User: My target is TsaE, a bacterial tRNA threonylcarbamoyladenosine biosynthesis protein: MIPDFTMKRKTKNARETKALAKQILKNHPKHKIWLLYGDLGAGKTTFVKGLGRALGLRESQIKSPTFTFVVEFEPLIHYDLYRLDALDDLTLELLNEHLATGKRVVIEWPEKIERHLTLPHLKIRFSHEGGDQRSIEIS

My starting nanobody is: QVQLQESGGGLVQPGGSLRLSCAASGSIADFFYTGWYRQPPGKQREWVATIFGNGHMFYADSVKGRFAISRDNAKNTVYLQMNDLKPEDTAVYYCNAFGISSSSWGQGTQVTVSS

In silico complex, binder last:
């Protein structure tokens, strides 16, 4: 079991959520697959902006690809599976092509694909804590 | 449903080599990836190596440089060449294959590295 422990963090605002992404990247440099769980507005895309910045992207480049399901950058492939009711063959084929590159893949709303994923990965769960505060669990 | 059968395990001295085979009952060319996992005594199953349909190969750090995954689509077989074996490589080794319509695990083959 890869997640032998759960790390919990609380963040007070978007800046702290972005900074946490950089810290996790430093502490888990070999985990290429990041699964992001949580409701709408729970901080997932803000977190990806922090991750992208840590990897050399501009934050303005990073938006959740809700309509296209995926966007590819040089250091990072960003999926948003929110609109999928079921995992179709085309999406699964594309995901596996991206996994085969060895690039870092971050996936928002990963519930539909998690049972298909036997490769090492991080699970990161976001919850609202009232106002701008978030609770973030990493396993 | 594709069946997977591992073979080639056994007892070997430290520094020795083994080649594991994973024979599939059907075509492995249709899988997105195939790979090897191992379960050391008293520990959780851990990833070892993966080969994708496009031929790209990935390894756990603990085996990188010592193990080599490969496949032969004509024989529907995936291999794991294990060199410079160490006592910590002792485990049951499992083959896994994953595709659109099916996924499978083998039954496992025991590798024991001991003097």

Where is the site?

Model: The modelled site spans the target's helical residues from Asp89 to Thr101 and loop residues Lys30, Gly102 and Arg115 through Pro120. Numbering runs sequentially along each chain, without an antibody scheme. Every structure and binding verdict here is computed from a model of the interface, not measured.

User: The first round is p.His56Leu in CDR2. Is it worth synthesizing if I want tighter predicted binding?

Model: The starting nanobody has no reliable placement, so the partners of His56 are unknown. No, the variant is predicted to bind worse. It cannot be placed reliably either, leaving the loss unexplained.

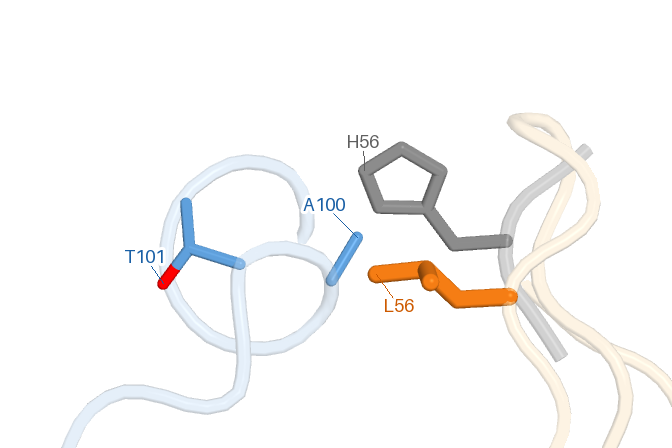
The p.His56Leu mutation beside target Ala100 and Thr101, with the old side chain gray, the new one orange and target residues blue. The close-ups each come from a single predicted structure, whose polar contacts are dashed; only those that persist from model to model count as bonds in the text.

User: Does p.Phe52Leu, also in CDR2, sacrifice predicted binding strength?

Model: The contacts of Phe52 are likewise unknown. Yes, predicted strength is sacrificed. The variant's position stays uncertain, so a need for the larger aromatic surface is only a guess.

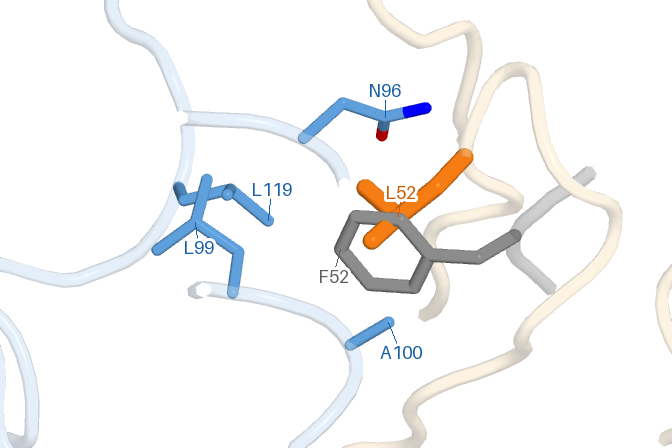
The p.Phe52Leu mutation with target Asn96, Leu99, Ala100 and Leu119.

User: Is p.Phe98Arg in CDR3 expected to make the binder stickier?

Model: Phe98 has no established partners. No, the variant is predicted to be about equally sticky. Arg98 forms salt bridges with target Asp85 and Asp88, outside the site described, without a clear benefit. The starting design remains the parent sequence.

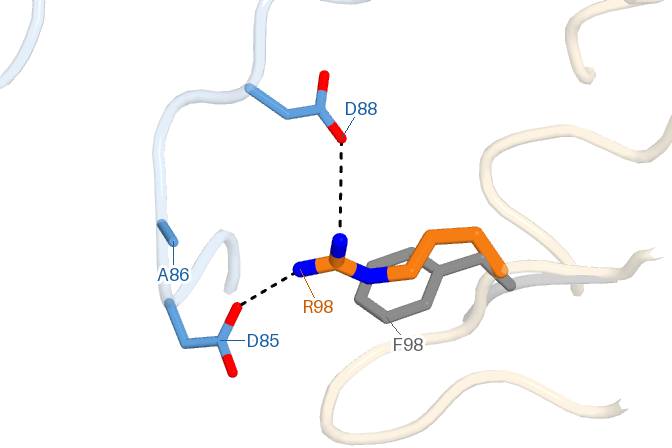
The p.Phe98Arg mutation with target Asp85 and Asp88, the old binder laid onto the new pose.

User: How do the predictions classify p.Ile100Leu plus p.Ser103Asn: affinity-enhancing, affinity-reducing or neutral?

Model: Neither original CDR3 residue has dependable contacts. The pair is predicted to be affinity-enhancing, and both enter the parent sequence. Leu100 rests against target Asp89 and Leu92, while Asn103 grazes target Arg115 and Thr118. Leucine's shape may suit the helix, but neither mutation is tested alone, so the credit cannot be divided.

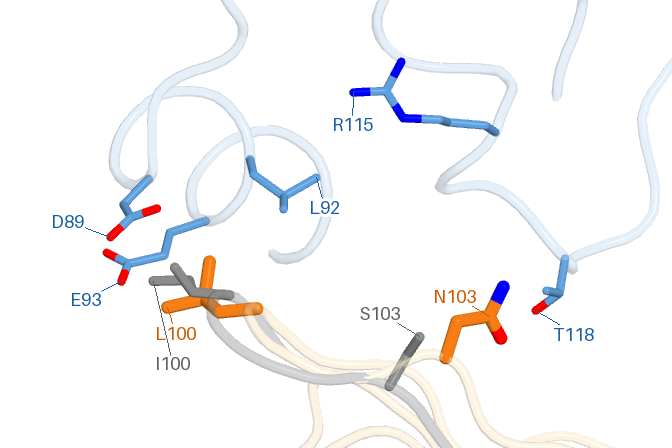
The p.Ile100Leu and p.Ser103Asn mutations with target Asp89, Leu92, Arg115 and Thr118.

User: Is p.Thr50Pro in CDR2 worth making, judging by predicted binding?

Model: Thr50 sits against target Leu119. No, the variant is expected to bind far worse. It loses its well-defined placement. Proline restricts the backbone and lacks an amide hydrogen, so it may distort the strand supporting CDR2.

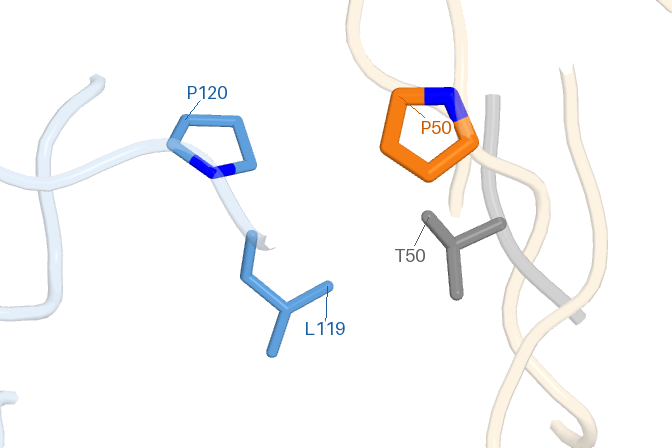
The p.Thr50Pro mutation with target Leu119 and Pro120.

User: Does p.Leu100Met cost any computed binding strength?

Model: Leu100 in CDR3 contacts target Asp89 and Leu92. No, predicted strength is preserved. Methionine meets the same residues, suggesting that either nonpolar chain can cover this patch. The parent sequence keeps leucine.

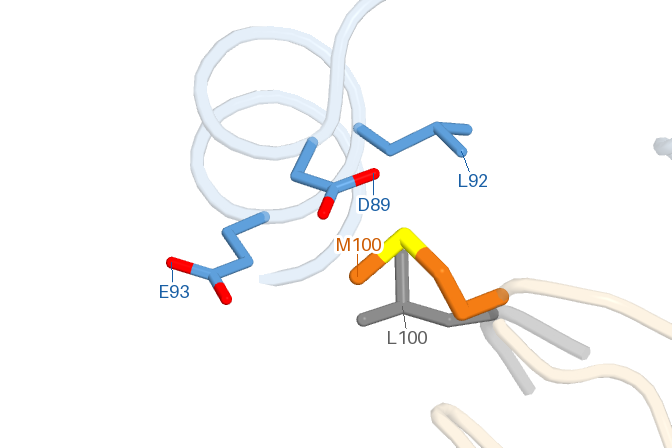
The p.Leu100Met mutation with target Asp89, Leu92 and Glu93.

User: Is p.Tyr33Ile in CDR1 predicted to make it stickier?

Model: Tyr33 hydrogen-bonds to both the backbone and side chain of target Thr118, and lies against target Leu119. No, the variant is predicted to be far less sticky. No convincing arrangement emerges, plausibly because isoleucine has neither the ring's reach nor its hydroxyl.

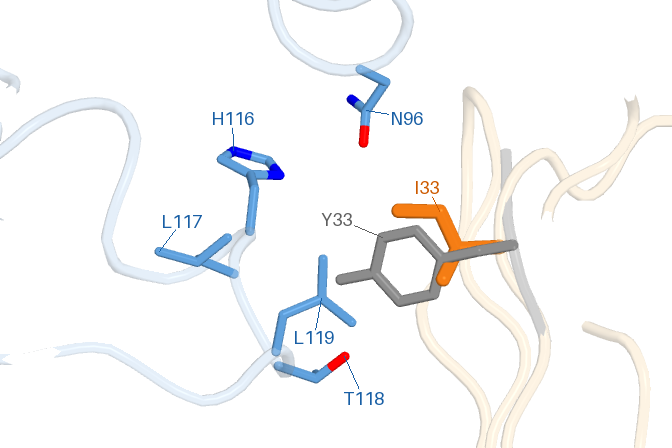
The p.Tyr33Ile variant laid onto the parent's pose, with target His116, Thr118 and Leu119.

User: How does p.Tyr33Arg classify?

Model: It replaces the same tyrosine that meets target Thr118 and Leu119. It is predicted to be strongly affinity-reducing, again without a reliable placement. Arginine is long and donates hydrogen bonds, so the two substitutions together suggest that neither nonpolar bulk nor polar reach replaces a rigid ring tipped with a hydroxyl.

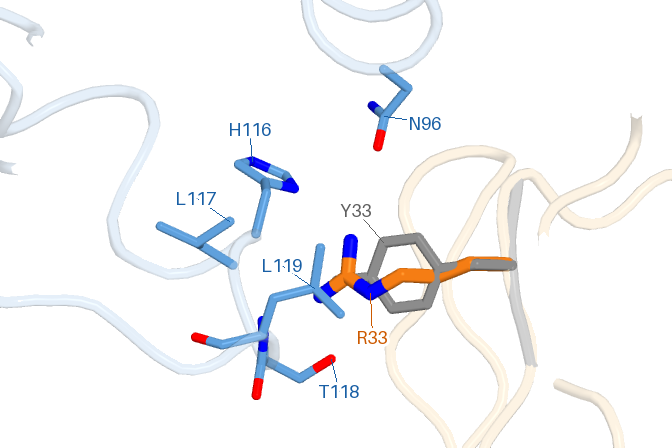
The p.Tyr33Arg variant laid onto the parent's pose, with target His116, Thr118 and Leu119.

User: Is p.His56Val worth synthesizing if my goal is a tighter predicted grip?

Model: In the current parent sequence, His56 hydrogen-bonds to the backbone of target Ala100. Probably not; predicted binding looks unchanged. Valine only brushes Ala100, so that bond seems dispensable here. The earlier loss with leucine could reflect its different shape or the different parent sequence. His56 stays.

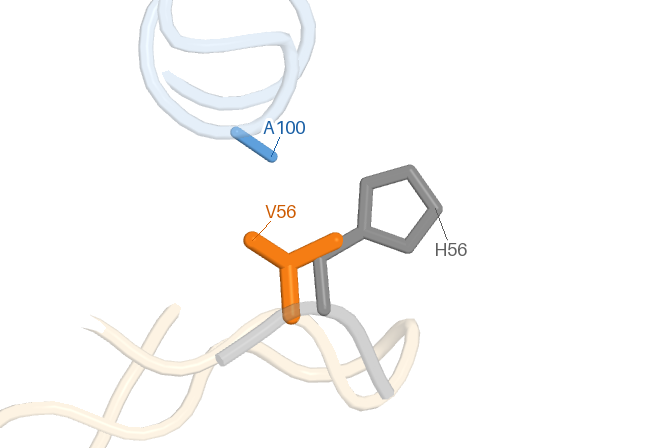
The p.His56Val mutation with target Ala100.

User: Does p.Phe98Leu sacrifice modelled strength?

Model: Phe98 in CDR3 now leans on target His116. No, predicted strength improves, and Leu98 joins the parent sequence. It also touches His116, so the contacts alone don't explain the gain. A smaller nonpolar side chain may fit more comfortably, an advantage that the long, charged arginine tried in the starting design would lack.

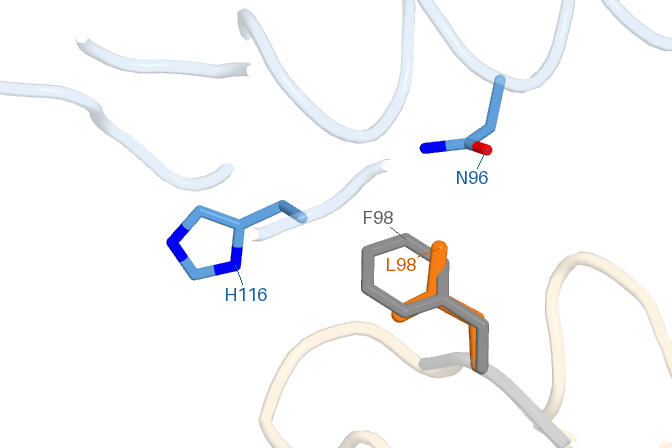
The p.Phe98Leu mutation with target Asn96 and His116.

User: Is p.Gly53Arg in CDR2 expected to make the nanobody stickier?

Model: Gly53 has no consistent contact with the target. Yes, the variant is predicted to be stickier, and it becomes the parent sequence. Arg53 forms a salt bridge with target Glu93. The gain likely comes from a positive side chain reaching an acidic helix residue that glycine cannot engage.

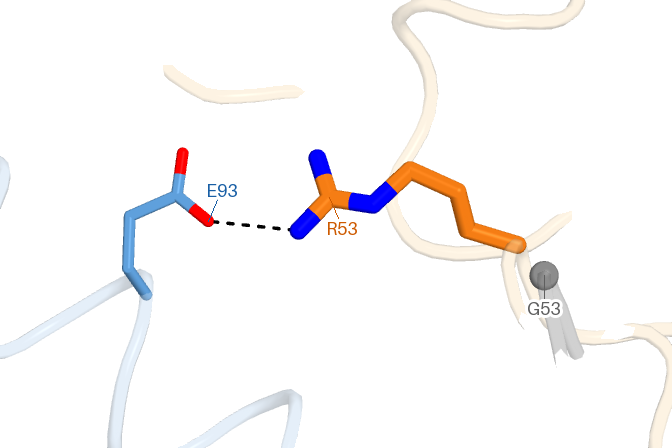
The p.Gly53Arg mutation with target Glu93.

User: How would you classify p.Asp30Ser together with p.Phe32Tyr in CDR1?

Model: Asp30 has no lasting target contact, while Phe32 nestles against target Leu92, Glu93 and Asn96. The pair is predicted to be strongly affinity-reducing. Ser30 remains unengaged, Tyr32 keeps the same neighbours, and binder Phe58 gains contact with target Ala100. These contacts don't explain the loss, and this round cannot separate the two mutations.

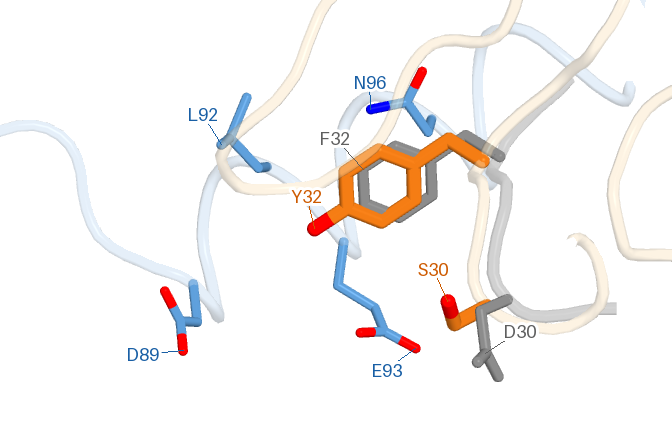
The p.Asp30Ser and p.Phe32Tyr mutations with target Leu92, Glu93 and Asn96.

User: Going by predicted binding, is p.Phe32Tyr alone worth synthesizing?

Model: Phe32 again starts against target Leu92, Glu93 and Asn96. No, the variant is predicted to bind far worse, so this mutation suffices for a large loss. Tyrosine retains those partners, leaving the cause unclear. Its added hydroxyl may crowd the helix or become buried without a hydrogen-bond partner.

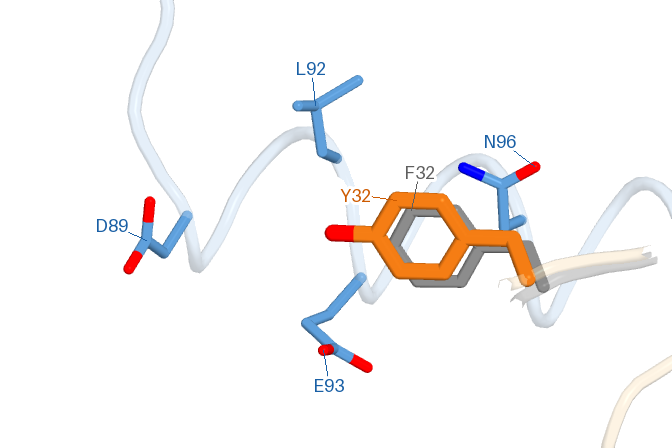
The p.Phe32Tyr mutation with target Leu92, Glu93 and Asn96.

User: Does combining p.Phe32Tyr with p.Tyr33Asn sacrifice computed strength?

Model: Phe32 contacts the target's helix, and Tyr33 holds its loop at Thr118 and Leu119. Yes, a great deal of predicted strength is sacrificed. Unlike p.Phe32Tyr alone, this variant has no dependable placement. Asparagine may be too short to reproduce the bonds of Tyr33, consistent with the other losses at that position.

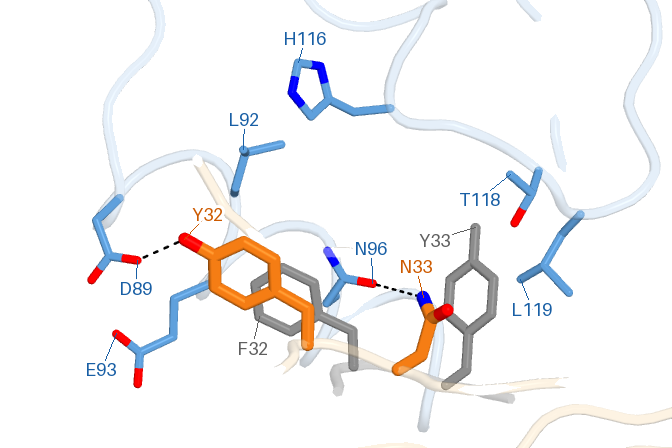
The p.Phe32Tyr and p.Tyr33Asn mutations with target Leu92, Asn96, Thr118 and Leu119.

User: Is p.Asn54Arg in CDR2 predicted to make it stickier?

Model: Asn54 lightly touches target Ala100. No, the variant is expected to be far less sticky. Arg54 forms a salt bridge with target Glu97, and binder Phe58 gains contact with target Ala100, while binder His56 loses its bond to that residue's backbone. Since p.His56Val gives up the same bond with little effect, a broader shift of CDR2 may be responsible.

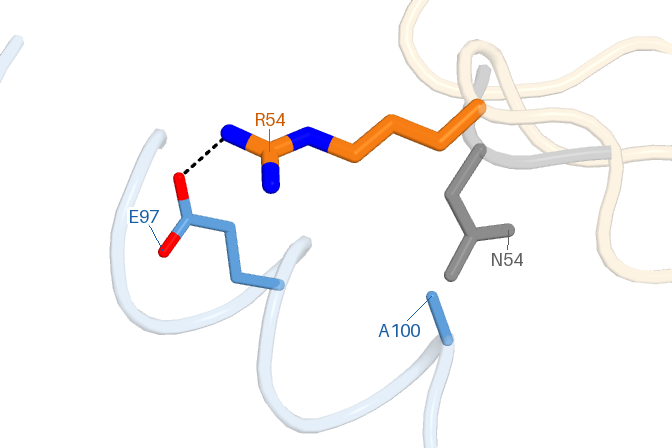
The p.Asn54Arg mutation with target Glu97 and Ala100.

User: Which design comes out best overall?

Model: It carries p.Gly53Arg, p.Phe98Leu, p.Ile100Leu and p.Ser103Asn. Its predicted binding is far better than the starting design's, with moderate confidence in the modelled interface.

Its sequence is: QVQLQESGGGLVQPGGSLRLSCAASGSIADFFYTGWYRQPPGKQREWVATIFRNGHMFYADSVKGRFAISRDNAKNTVYLQMNDLKPEDTAVYYCNALGLSSNSWGQGTQVTVSS

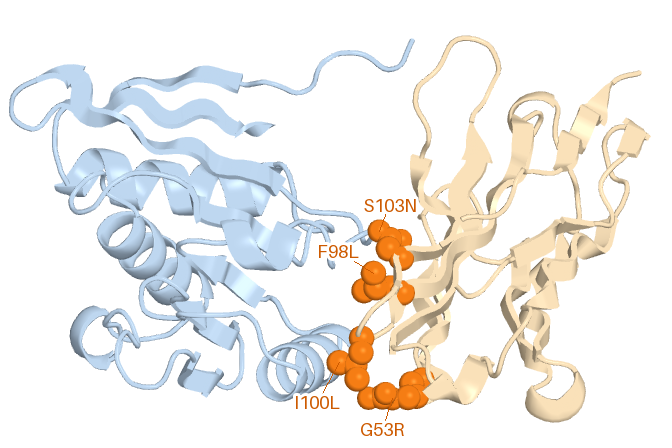
The whole final complex, with the target pale blue, the binder pale orange and side chains that differ from the start as orange spheres.

User: What does this target want from a binder?

Model: The predictions favor two specific aromatics in CDR1: Phe32 against the target's helix, and Tyr33 bonding to target Thr118. In CDR2, they favor Thr50 against target Leu119, Phe52 over target Leu99, Ala100 and Leu119, and a positive Arg53 reaching target Glu93. In CDR3, they favor aliphatic chains: leucine at 98 against target His116, and leucine or methionine at 100 against target Asp89 and Leu92. Asn103 is retained, with its own contribution unknown.

Other modelled contacts remain untested. Binder Tyr37, Asn96 and Trp105 surround target Thr118, binder Trp47 and Phe58 meet target Pro120 and Gly102 respectively, and binder Asp61 pairs with target Lys30, although binder Lys64 puts a like charge nearby.

On the binder, the predictions tolerate valine at 56 but disfavor tyrosine at 32, the tested replacements of Tyr33, proline at 50, arginine at 54 and, in the starting design, leucine at 52 or 56. A new salt bridge alone does not ensure better predicted binding; it appears to help only where the surrounding fit is preserved.